Designing an antibody Fv against YazB

The starting design is an antibody Fv, paired heavy-chain and light-chain variable domains, that has no reliably modelled position on its target, the HTH-type transcriptional regulator YazB from Bacillales. All structures and effects on binding described here are computed, and none comes from a laboratory measurement.

Target sequence: MWDAFGRRLRAFRKMRCWTQQELAHAAGISLAVIGSLERGTRRPTPDLVKRLAAVLRVSESELCPPSLVSEAEARSSD

Starting design: VH: EVQLQQSGAELVRPGASVKLSCTASGFTFTAGVMHWVKQRPEQGLEWIGRILLSIGDTRYAPKFQDKATITADTSSNTAYLQLSSLTSEDTAVYYCTRPGTPFDGGAEYWGQGTTLTVSS VL: DIQMTQTTSSLSASLGDRVTISCRASQDIDDDLNWYQQKPDGTVKLLIYYADDLASGVPSRFSGSGSGTDYSLTISNLEQEDIATYFCQQEYGSPHTFGGGTKLEIK

Co-folded model of the target and the binder:
């Protein structure tokens, strides 16, 4: 239930014209984790958001706004 | 309100170079990316490359690496595609494109296209 | 490079028909597939992005589906304005690549 985060992550990656493999390498995160984050099947942990934001050169709140977390959690409980 | 306006048609001889332009309005020009796309009737659509407008970083498709040079001038909100050593294979319509926001996929905005004819 | 194949190069249909245009990728592209409409005058519009998301202002009679390597664009209730050539494009890998196009005509 993290589709909105996945789309934001993909958008920032694609602005740099990176493949998922290039993003994975830059962030030190496995390709499988990147893939699942972009598909919305994996919850982004604070550590993952921090590392991804750093390599994409965006703020953590740009990558994962608090309102997005609140909305994703609300939809999951419903 | 958002527009990509491309330069006019070009008729050039083989071996020459040409520089096509694409002027953006209604955007924050430096936020985002500009792509260039080539279209020939028999060959379809081909992605040439893109430029990250904030820093000028470029990436090209391998077949265009030695043919195309993409630049931008932020003071005039204009991206450029320079094509060198022109041959008949470069005869095509060229489009500039960009996404609408960083969260939308695909090329939401397309210029009107510039026709390049390479003829002796 | 990731090859995108649209095996049907032209297609004729009647007004009101439902048509489906296929696109196949040479490898899994993780739903990173767009559909474009190019009118005879050369004007290009984005219809679908990320396989099944409808672009702004696009009529709901257009829909996208598929995953992995096989994707489809469906046009329901075909209208005269739908005469165009339709292209798929992947943005999963570099270079970005397009299908060869499917020209739709109304008979």
């Amino acid at each position: 239930m993290w589709d909105a985060f996945g789309r934001r992550l993909r958008a920032f990656r694609k602005m740099r014209c990176w493949t998922q493999q290039e993003l994975a390498h830059a962030a030190g995160i496995s390709l499988a984790v990147i893939g699942s984050l972009e598909r919305g099947t994996r919850r982004p942990t604070p550590d993952l958001v921090k590392r991804l934001a750093a390599v994409l050169r965006v703020s953590e709140s740009e990558l994962c706004p608090p309102s997005l977390v609140s909305e994703a959690e609300a939809r999951s409980s419903d | 309100e958002v527009q990509l306006q491309q330069s006019g048609a070009e008729l050039v001889r083989p071996g020459a170079s040409v520089k096509l332009s694409c002027t953006a309005s209604g955007f924050t020009f430096t936020a985002g990316v500009m792509h260039w796309v080539k279209q020939r009737p028999e060959q379809g659509l081909e992605w040439i490359g893109r430029i990250l407008l904030s820093i000028g970083d470029t990436r090209y498709a391998p077949k265009f690496q030695d043919k195309a040079t993409i630049t931008a001038d932020t003071s005039s909100n204009t991206a450029y595609l320079q094509l060198s050593s022109l041959t008949s294979e470069d005869t095509a319509v060229y489009y500039c494109t960009r996404p609408g926001t960083p969260f939308d996929g695909g090329a939401e905005y397309w210029g009107q296209g510039t026709t390049l004819t390479v003829s002796s | 490079d990731i090859q995108m194949t649209q095996t049907t190069s032209s297609l004729s249909a009647s007004l009101g028909d439902r048509v489906t245009i296929s696109c196949r990728a040479s490898q899994d592209i993780d739903d990173d597939l767009n559909w474009y409409q190019q009118k005879p005058d050369g004007t290009v519009k984005l219809l679908i992005y990320y396989a099944d998301d409808l672009a702004s202002g696009v009529p709901s009679r257009f829909s996208g589906s598929g995953s992995g390597t096989d994707y489809s664009l469906t046009i329901s209730n075909l209208e005269q304005e739908d005469i165009a050539t339709y292209f798929c494009q992947q943005e999963y890998g570099s270079p970005h690549t397009f299908g060869g196009g499917t020209k739709l005509e109304i008979k």

Residues are numbered sequentially along each chain, not by an antibody numbering scheme. Each round mutates the incumbent, the best design so far, and is judged against it.

Round 1. Heavy-chain L52K puts a positive charge in CDR-H2, replacing a leucine with no dependable target partner. Does this increase binding, decrease it or leave it unchanged? Prediction: decreased. The variant's position is also uncertain, so contacts cannot explain the drop. The starting design remains the incumbent.

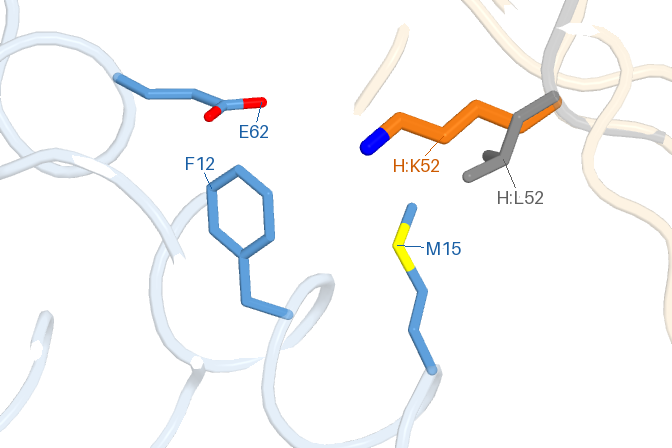
Heavy-chain L52K near target F12, M15 and E62, with the old binder laid onto the new pose; in close-ups the old side chain is gray, the new one orange and target residues blue. In every panel, a dashed line is a polar contact in that particular model; a bond that most other predictions lack is treated as absent in the text.

Round 2. Light-chain Y50R trades a CDR-L2 aromatic ring, whose contacts are undefined, for arginine. Is this variant a stronger binder than the incumbent? Prediction: no, weaker. The Fv still finds no settled site. Added positive charge may suit this arginine-rich target poorly, but that is conjecture. Tyrosine stays.

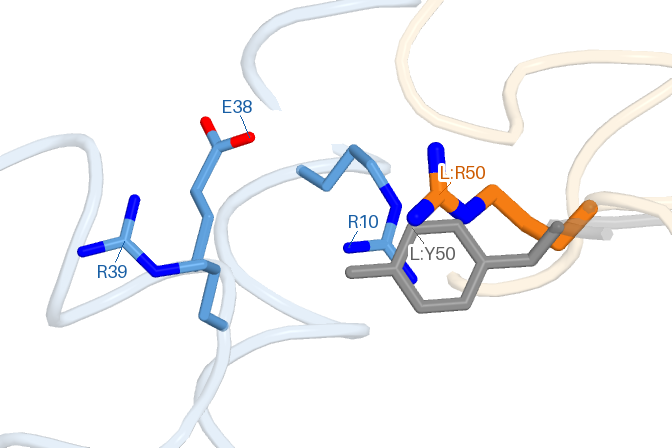
Light-chain Y50R with target R10, E38 and R39.

Round 3. Heavy-chain F103N replaces a CDR-H3 phenylalanine, with no established contacts, by a small polar residue. Does it leave binding intact? Prediction: no, it impairs binding. The placement remains unresolved, though losing a large hydrophobic ring plausibly leaves less surface to bury. Phenylalanine is kept.

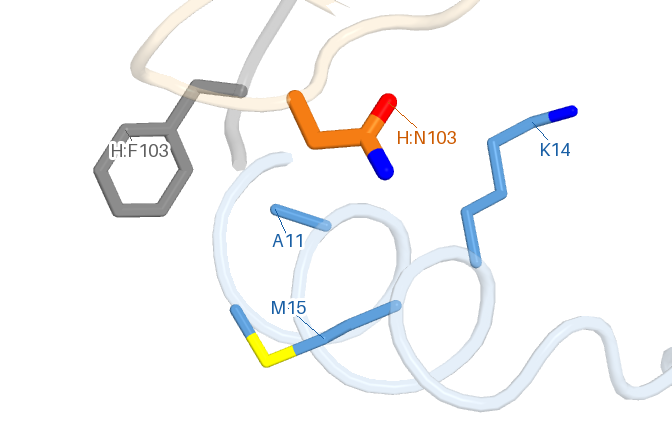
Heavy-chain F103N with target A11, K14 and M15, the old binder laid onto the new pose.

Round 4. Light-chain E91D shortens an acidic CDR-L3 side chain that has no known partner. Does binding rise, fall or hold? Prediction: it falls. Neither design docks convincingly. Since the charge is preserved, reach or loop shape may matter. The mutation is dropped.

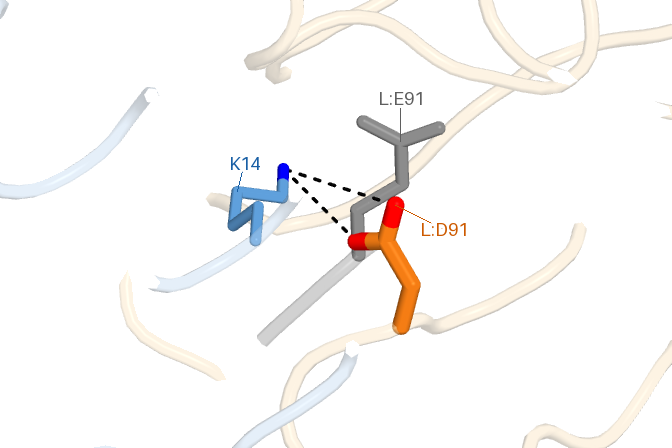
Light-chain E91D with target K14.

Round 5. Light-chain S94A removes the hydroxyl from a CDR-L3 serine whose contacts cannot be assigned. Does the variant bind more strongly than the incumbent? Prediction: yes, stronger. The Fv now takes a defined position, with the alanine grazing target C17 in a loop. A nonpolar side chain may sit more comfortably beside cysteine, although so light a touch hardly explains the whole gain. This variant becomes the incumbent.

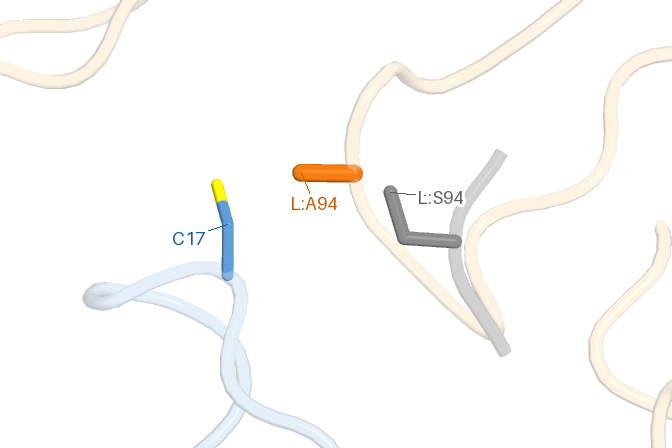
Light-chain S94A with target C17.

Round 6. Heavy-chain L52K is applied to the new incumbent, where the leucine rests against target M15 and R16. Does binding survive intact? Prediction: no, it is severely impaired. The defined pose disappears. In this setting, lysine probably gives up hydrophobic contact with the methionine while bringing positive charge toward the arginine. The incumbent stands.

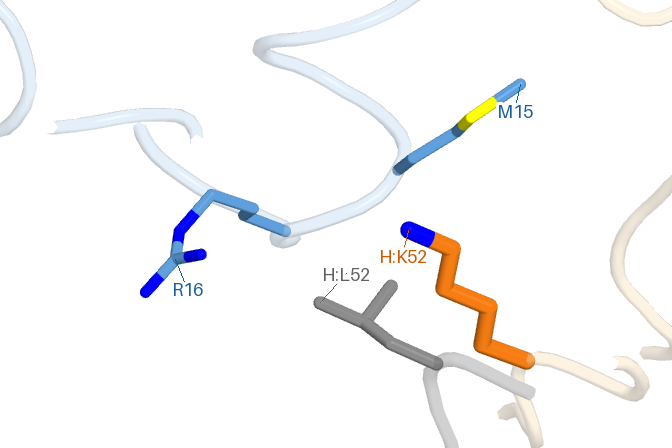
Heavy-chain L52K with target M15 and R16.

Round 7. Light-chain A94F puts a large ring in place of the alanine that grazes target C17. Is binding increased, decreased or unchanged? Prediction: essentially unchanged. The ring brushes target C17 and T19, while light-chain Y50 loses its contact with target K14. Both nonpolar residues work here, which suggests that shedding serine's polarity matters more than size. Alanine is retained.

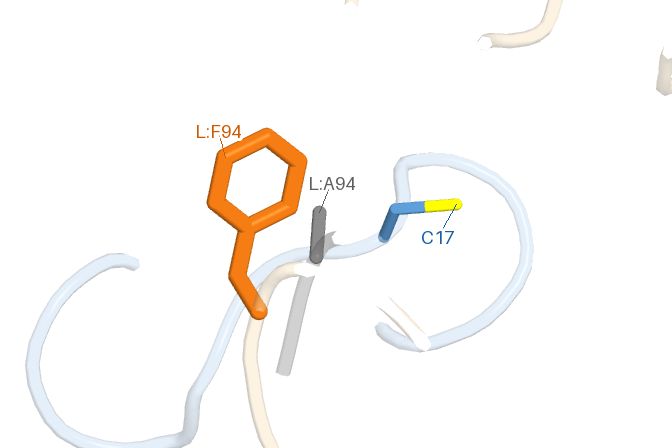
Light-chain A94F with target C17.

Round 8. Light-chain Y92I substitutes a branched aliphatic residue for the CDR-L3 tyrosine lying against target T19. Is this a stronger binder than the incumbent? Prediction: no, weaker. The Fv's placement becomes uncertain. Isoleucine may lack the reach and flat face needed to cover this polar patch, so tyrosine stays.

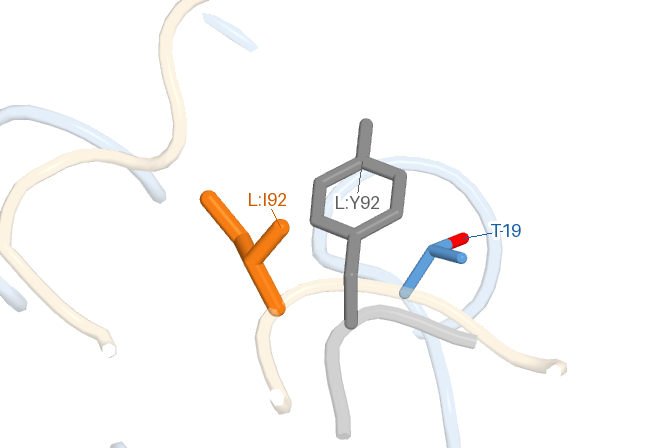
Light-chain Y92I with target T19.

Round 9. Light-chain D32N neutralizes the CDR-L1 aspartate that forms a salt bridge with target K14. Does it leave binding intact? Prediction: no, it impairs binding greatly. No dependable pose remains. Asparagine has nearly the same size and shape as aspartate, so the missing negative charge is the likely cause. The mutation is rejected.

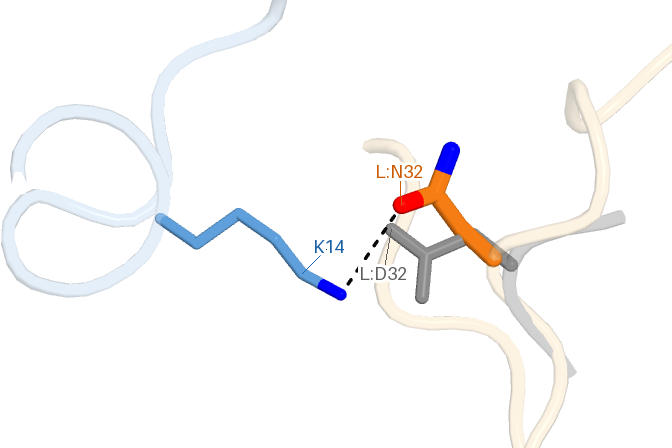
Light-chain D32N with target K14.

Round 10. Heavy-chain D104G and light-chain D32A together remove two acidic side chains. The first, in CDR-H3, skims target R7, R10 and A11, and the second pairs with target K14. Does binding go up, go down or stay level? Prediction: it goes down sharply. The Fv again loses its defined position. Round 9 suggests that breaking the salt bridge could be enough, so the glycine's own effect is unknown. Neither mutation is kept.

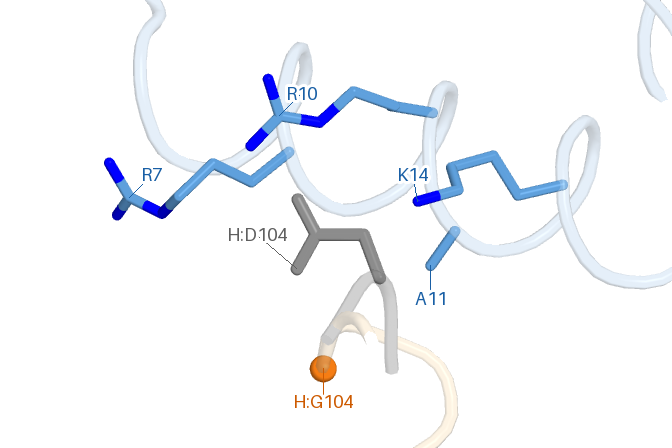
Heavy-chain D104G with target R7, R10, A11 and K14, the variant laid onto the earlier design's pose.

Round 11. Heavy-chain L52K is combined with heavy-chain T101S. The leucine lies against target M15 and R16, while the CDR-H3 threonine has no consistent contact. Does this variant bind more strongly than the incumbent? Prediction: yes, stronger. The pose shifts, leaving the lysine just touching target M15 and the serine without a regular partner. Heavy-chain F103 gains contact with target R8 and F12, and light-chain D30 hydrogen-bonds to target Q20. Heavy-chain W47 lets go of target C17, and heavy-chain R50 loses its packing and backbone hydrogen bond with target R16. Because the lysine alone fails on this same background, the serine seems to make it tolerable, perhaps by letting CDR-H3 settle differently. The serine is untested alone, so the gain belongs to the pair, and both enter the incumbent.

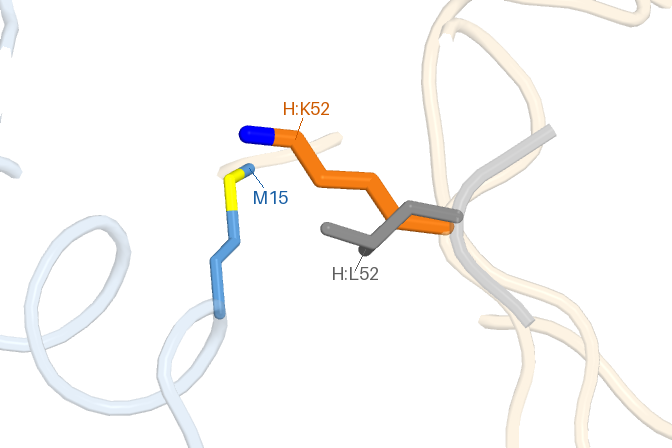
Heavy-chain L52K with target M15, the old binder laid onto the new pose.

Round 12. Heavy-chain A107L enlarges a CDR-H3 alanine that makes no lasting contact with the target. Is binding preserved? Prediction: no, it is impaired. The leucine finds no partner either, so contacts do not account for the loss. Its bulk might disturb the loop. Alanine stays.

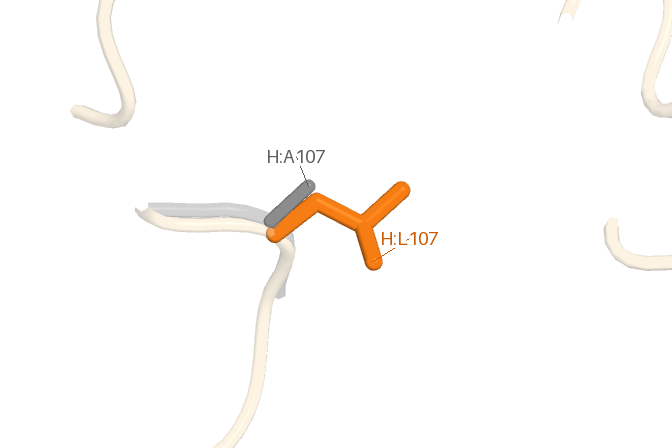
Heavy-chain A107L, with no target residue close enough to be drawn.

Round 13. Light-chain H96F replaces a CDR-L3 histidine, which has no regular target contact, with a nonpolar ring. Is binding increased, decreased or unchanged? Prediction: about unchanged. The phenylalanine settles against target C17. Heavy-chain K52 presses more closely on target M15, heavy-chain R59 hydrogen-bonds to the backbone of target R16, and light-chain E91 meets target K14. Why these additions bring no clear gain is unexplained, a reminder that more contact need not mean a better design. The incumbent keeps histidine.

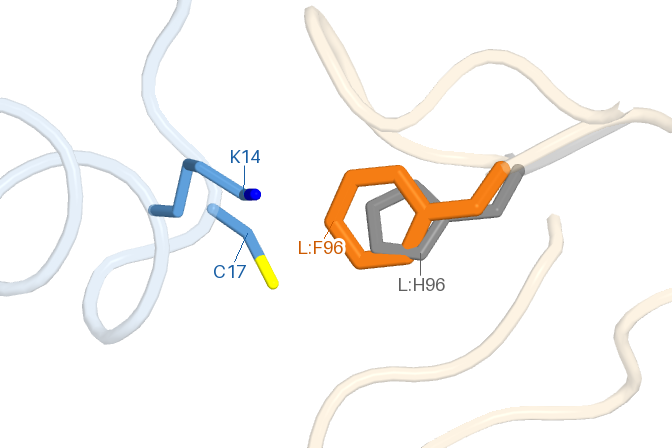
Light-chain H96F with target K14 and C17.

Round 14. Light-chain P95V replaces a CDR-L3 proline that does not consistently reach the target. Is the variant a stronger binder than the incumbent? Prediction: yes, much stronger. Valine also has no lasting contact, but the pose shifts. Heavy-chain V33 now meets target C17, and heavy-chain K52 lies along target R16 and C17. Heavy-chain R50 gives up a hydrogen bond to the backbone of target M15, and heavy-chain R59 releases target C17. Proline constrains the backbone, so replacing it probably lets the loop reshape and the Fv seat better. The mutation is carried forward.

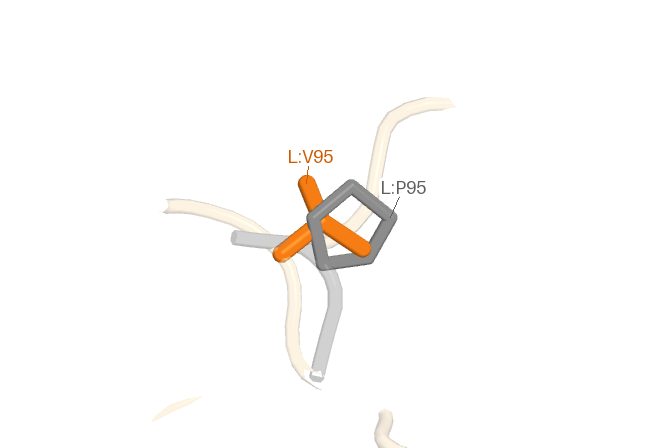
Light-chain P95V, the old binder laid onto the new pose, with no target residue close enough to be drawn.

Round 15. Heavy-chain A31K adds a long, charged side chain in CDR-H1, where the alanine has no persistent target contact. Does it leave binding intact? Prediction: yes, essentially untouched. The lysine gains no partner and probably faces solvent. Heavy-chain R50 loses contact with target C17 at little apparent cost. The incumbent is unchanged.

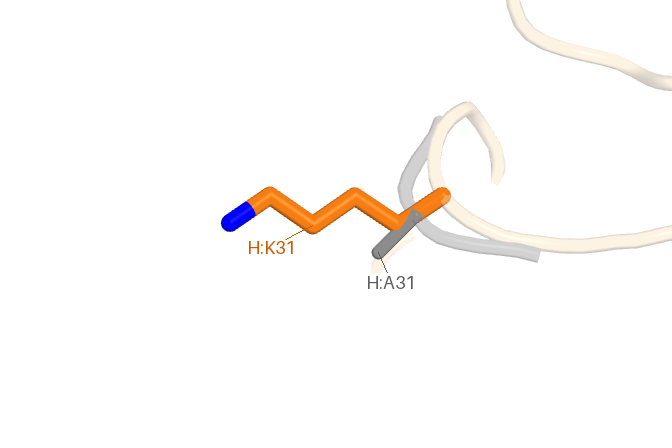
Heavy-chain A31K, with no target residue close enough to be drawn.

Round 16. Light-chain D30Y is paired with light-chain Y92I. The CDR-L1 aspartate hydrogen-bonds to target Q20 and lies against target R39 in a salt bridge, while the tyrosine rests on target Q20. Does binding increase, decrease or stay the same? Prediction: it decreases greatly. The Fv no longer has a reliable position. Losing the charge pair and the ring beside it plausibly undoes this edge of the interface. The isoleucine is already unfavorable in round 8, and the blame cannot be divided here. Both mutations are discarded.

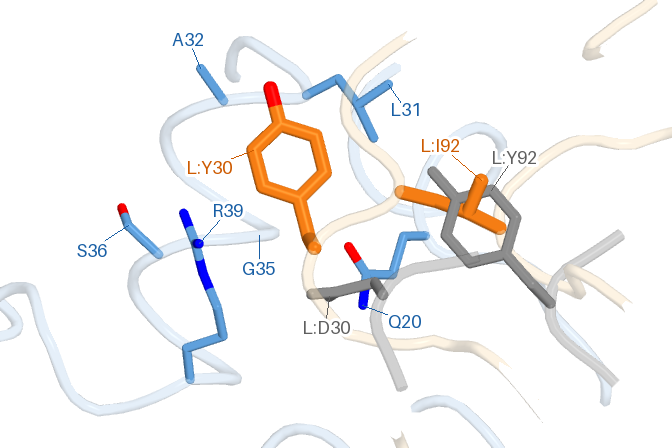
Light-chain D30Y and Y92I with target Q20, L31, A32, G35, S36 and R39.

The best design overall is the round 14 variant, carrying heavy-chain L52K and T101S with light-chain S94A and P95V. It is predicted to bind far better than the starting design, through a confidently modelled interface.

Final design: VH: EVQLQQSGAELVRPGASVKLSCTASGFTFTAGVMHWVKQRPEQGLEWIGRIKLSIGDTRYAPKFQDKATITADTSSNTAYLQLSSLTSEDTAVYYCTRPGSPFDGGAEYWGQGTTLTVSS VL: DIQMTQTTSSLSASLGDRVTISCRASQDIDDDLNWYQQKPDGTVKLLIYYADDLASGVPSRFSGSGSGTDYSLTISNLEQEDIATYFCQQEYGAVHTFGGGTKLEIK

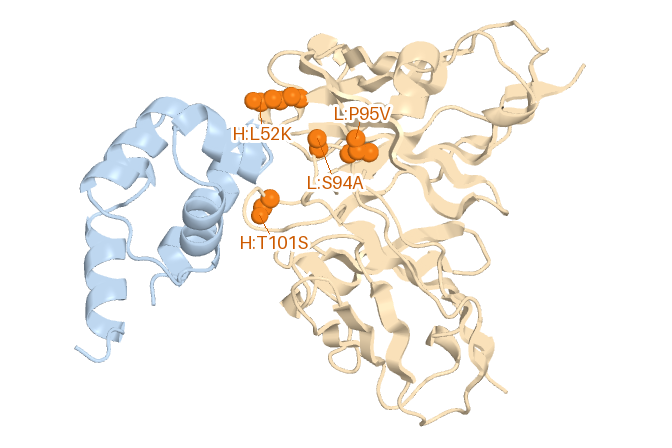
The whole final complex, with the target pale blue, the binder pale orange and side chains that differ from the start as orange spheres.

What does this target want from a binder? The predictions favor acidic residues facing its basic helical surface. The clearest case is light-chain D32 paired with target K14, which also hydrogen-bonds to the backbone of light-chain E91. Light-chain D30 engages target R39 and Q20, and heavy-chain R59 supplies the opposite polarity at target E22.

They also favor keeping rings against the target: heavy-chain F103 on target R7, R8 and A11, light-chain Y50 on target R10 and K14, and light-chain Y92 on target Q20. Heavy-chain P102 covers target A11 and M15, while heavy-chain V33, R50 and K52 surround target C17. That lysine sits close to the like charge of target R16 and is favored only in company with heavy-chain S101.

In CDR-L3, the predictions prefer a nonpolar residue at light-chain 94 and valine over proline at light-chain 95, the latter apparently for loop shape. They argue against neutralizing light-chain D32, shortening light-chain E91, replacing the interface aromatics with the residues tried here, or putting leucine's bulk at heavy-chain 107.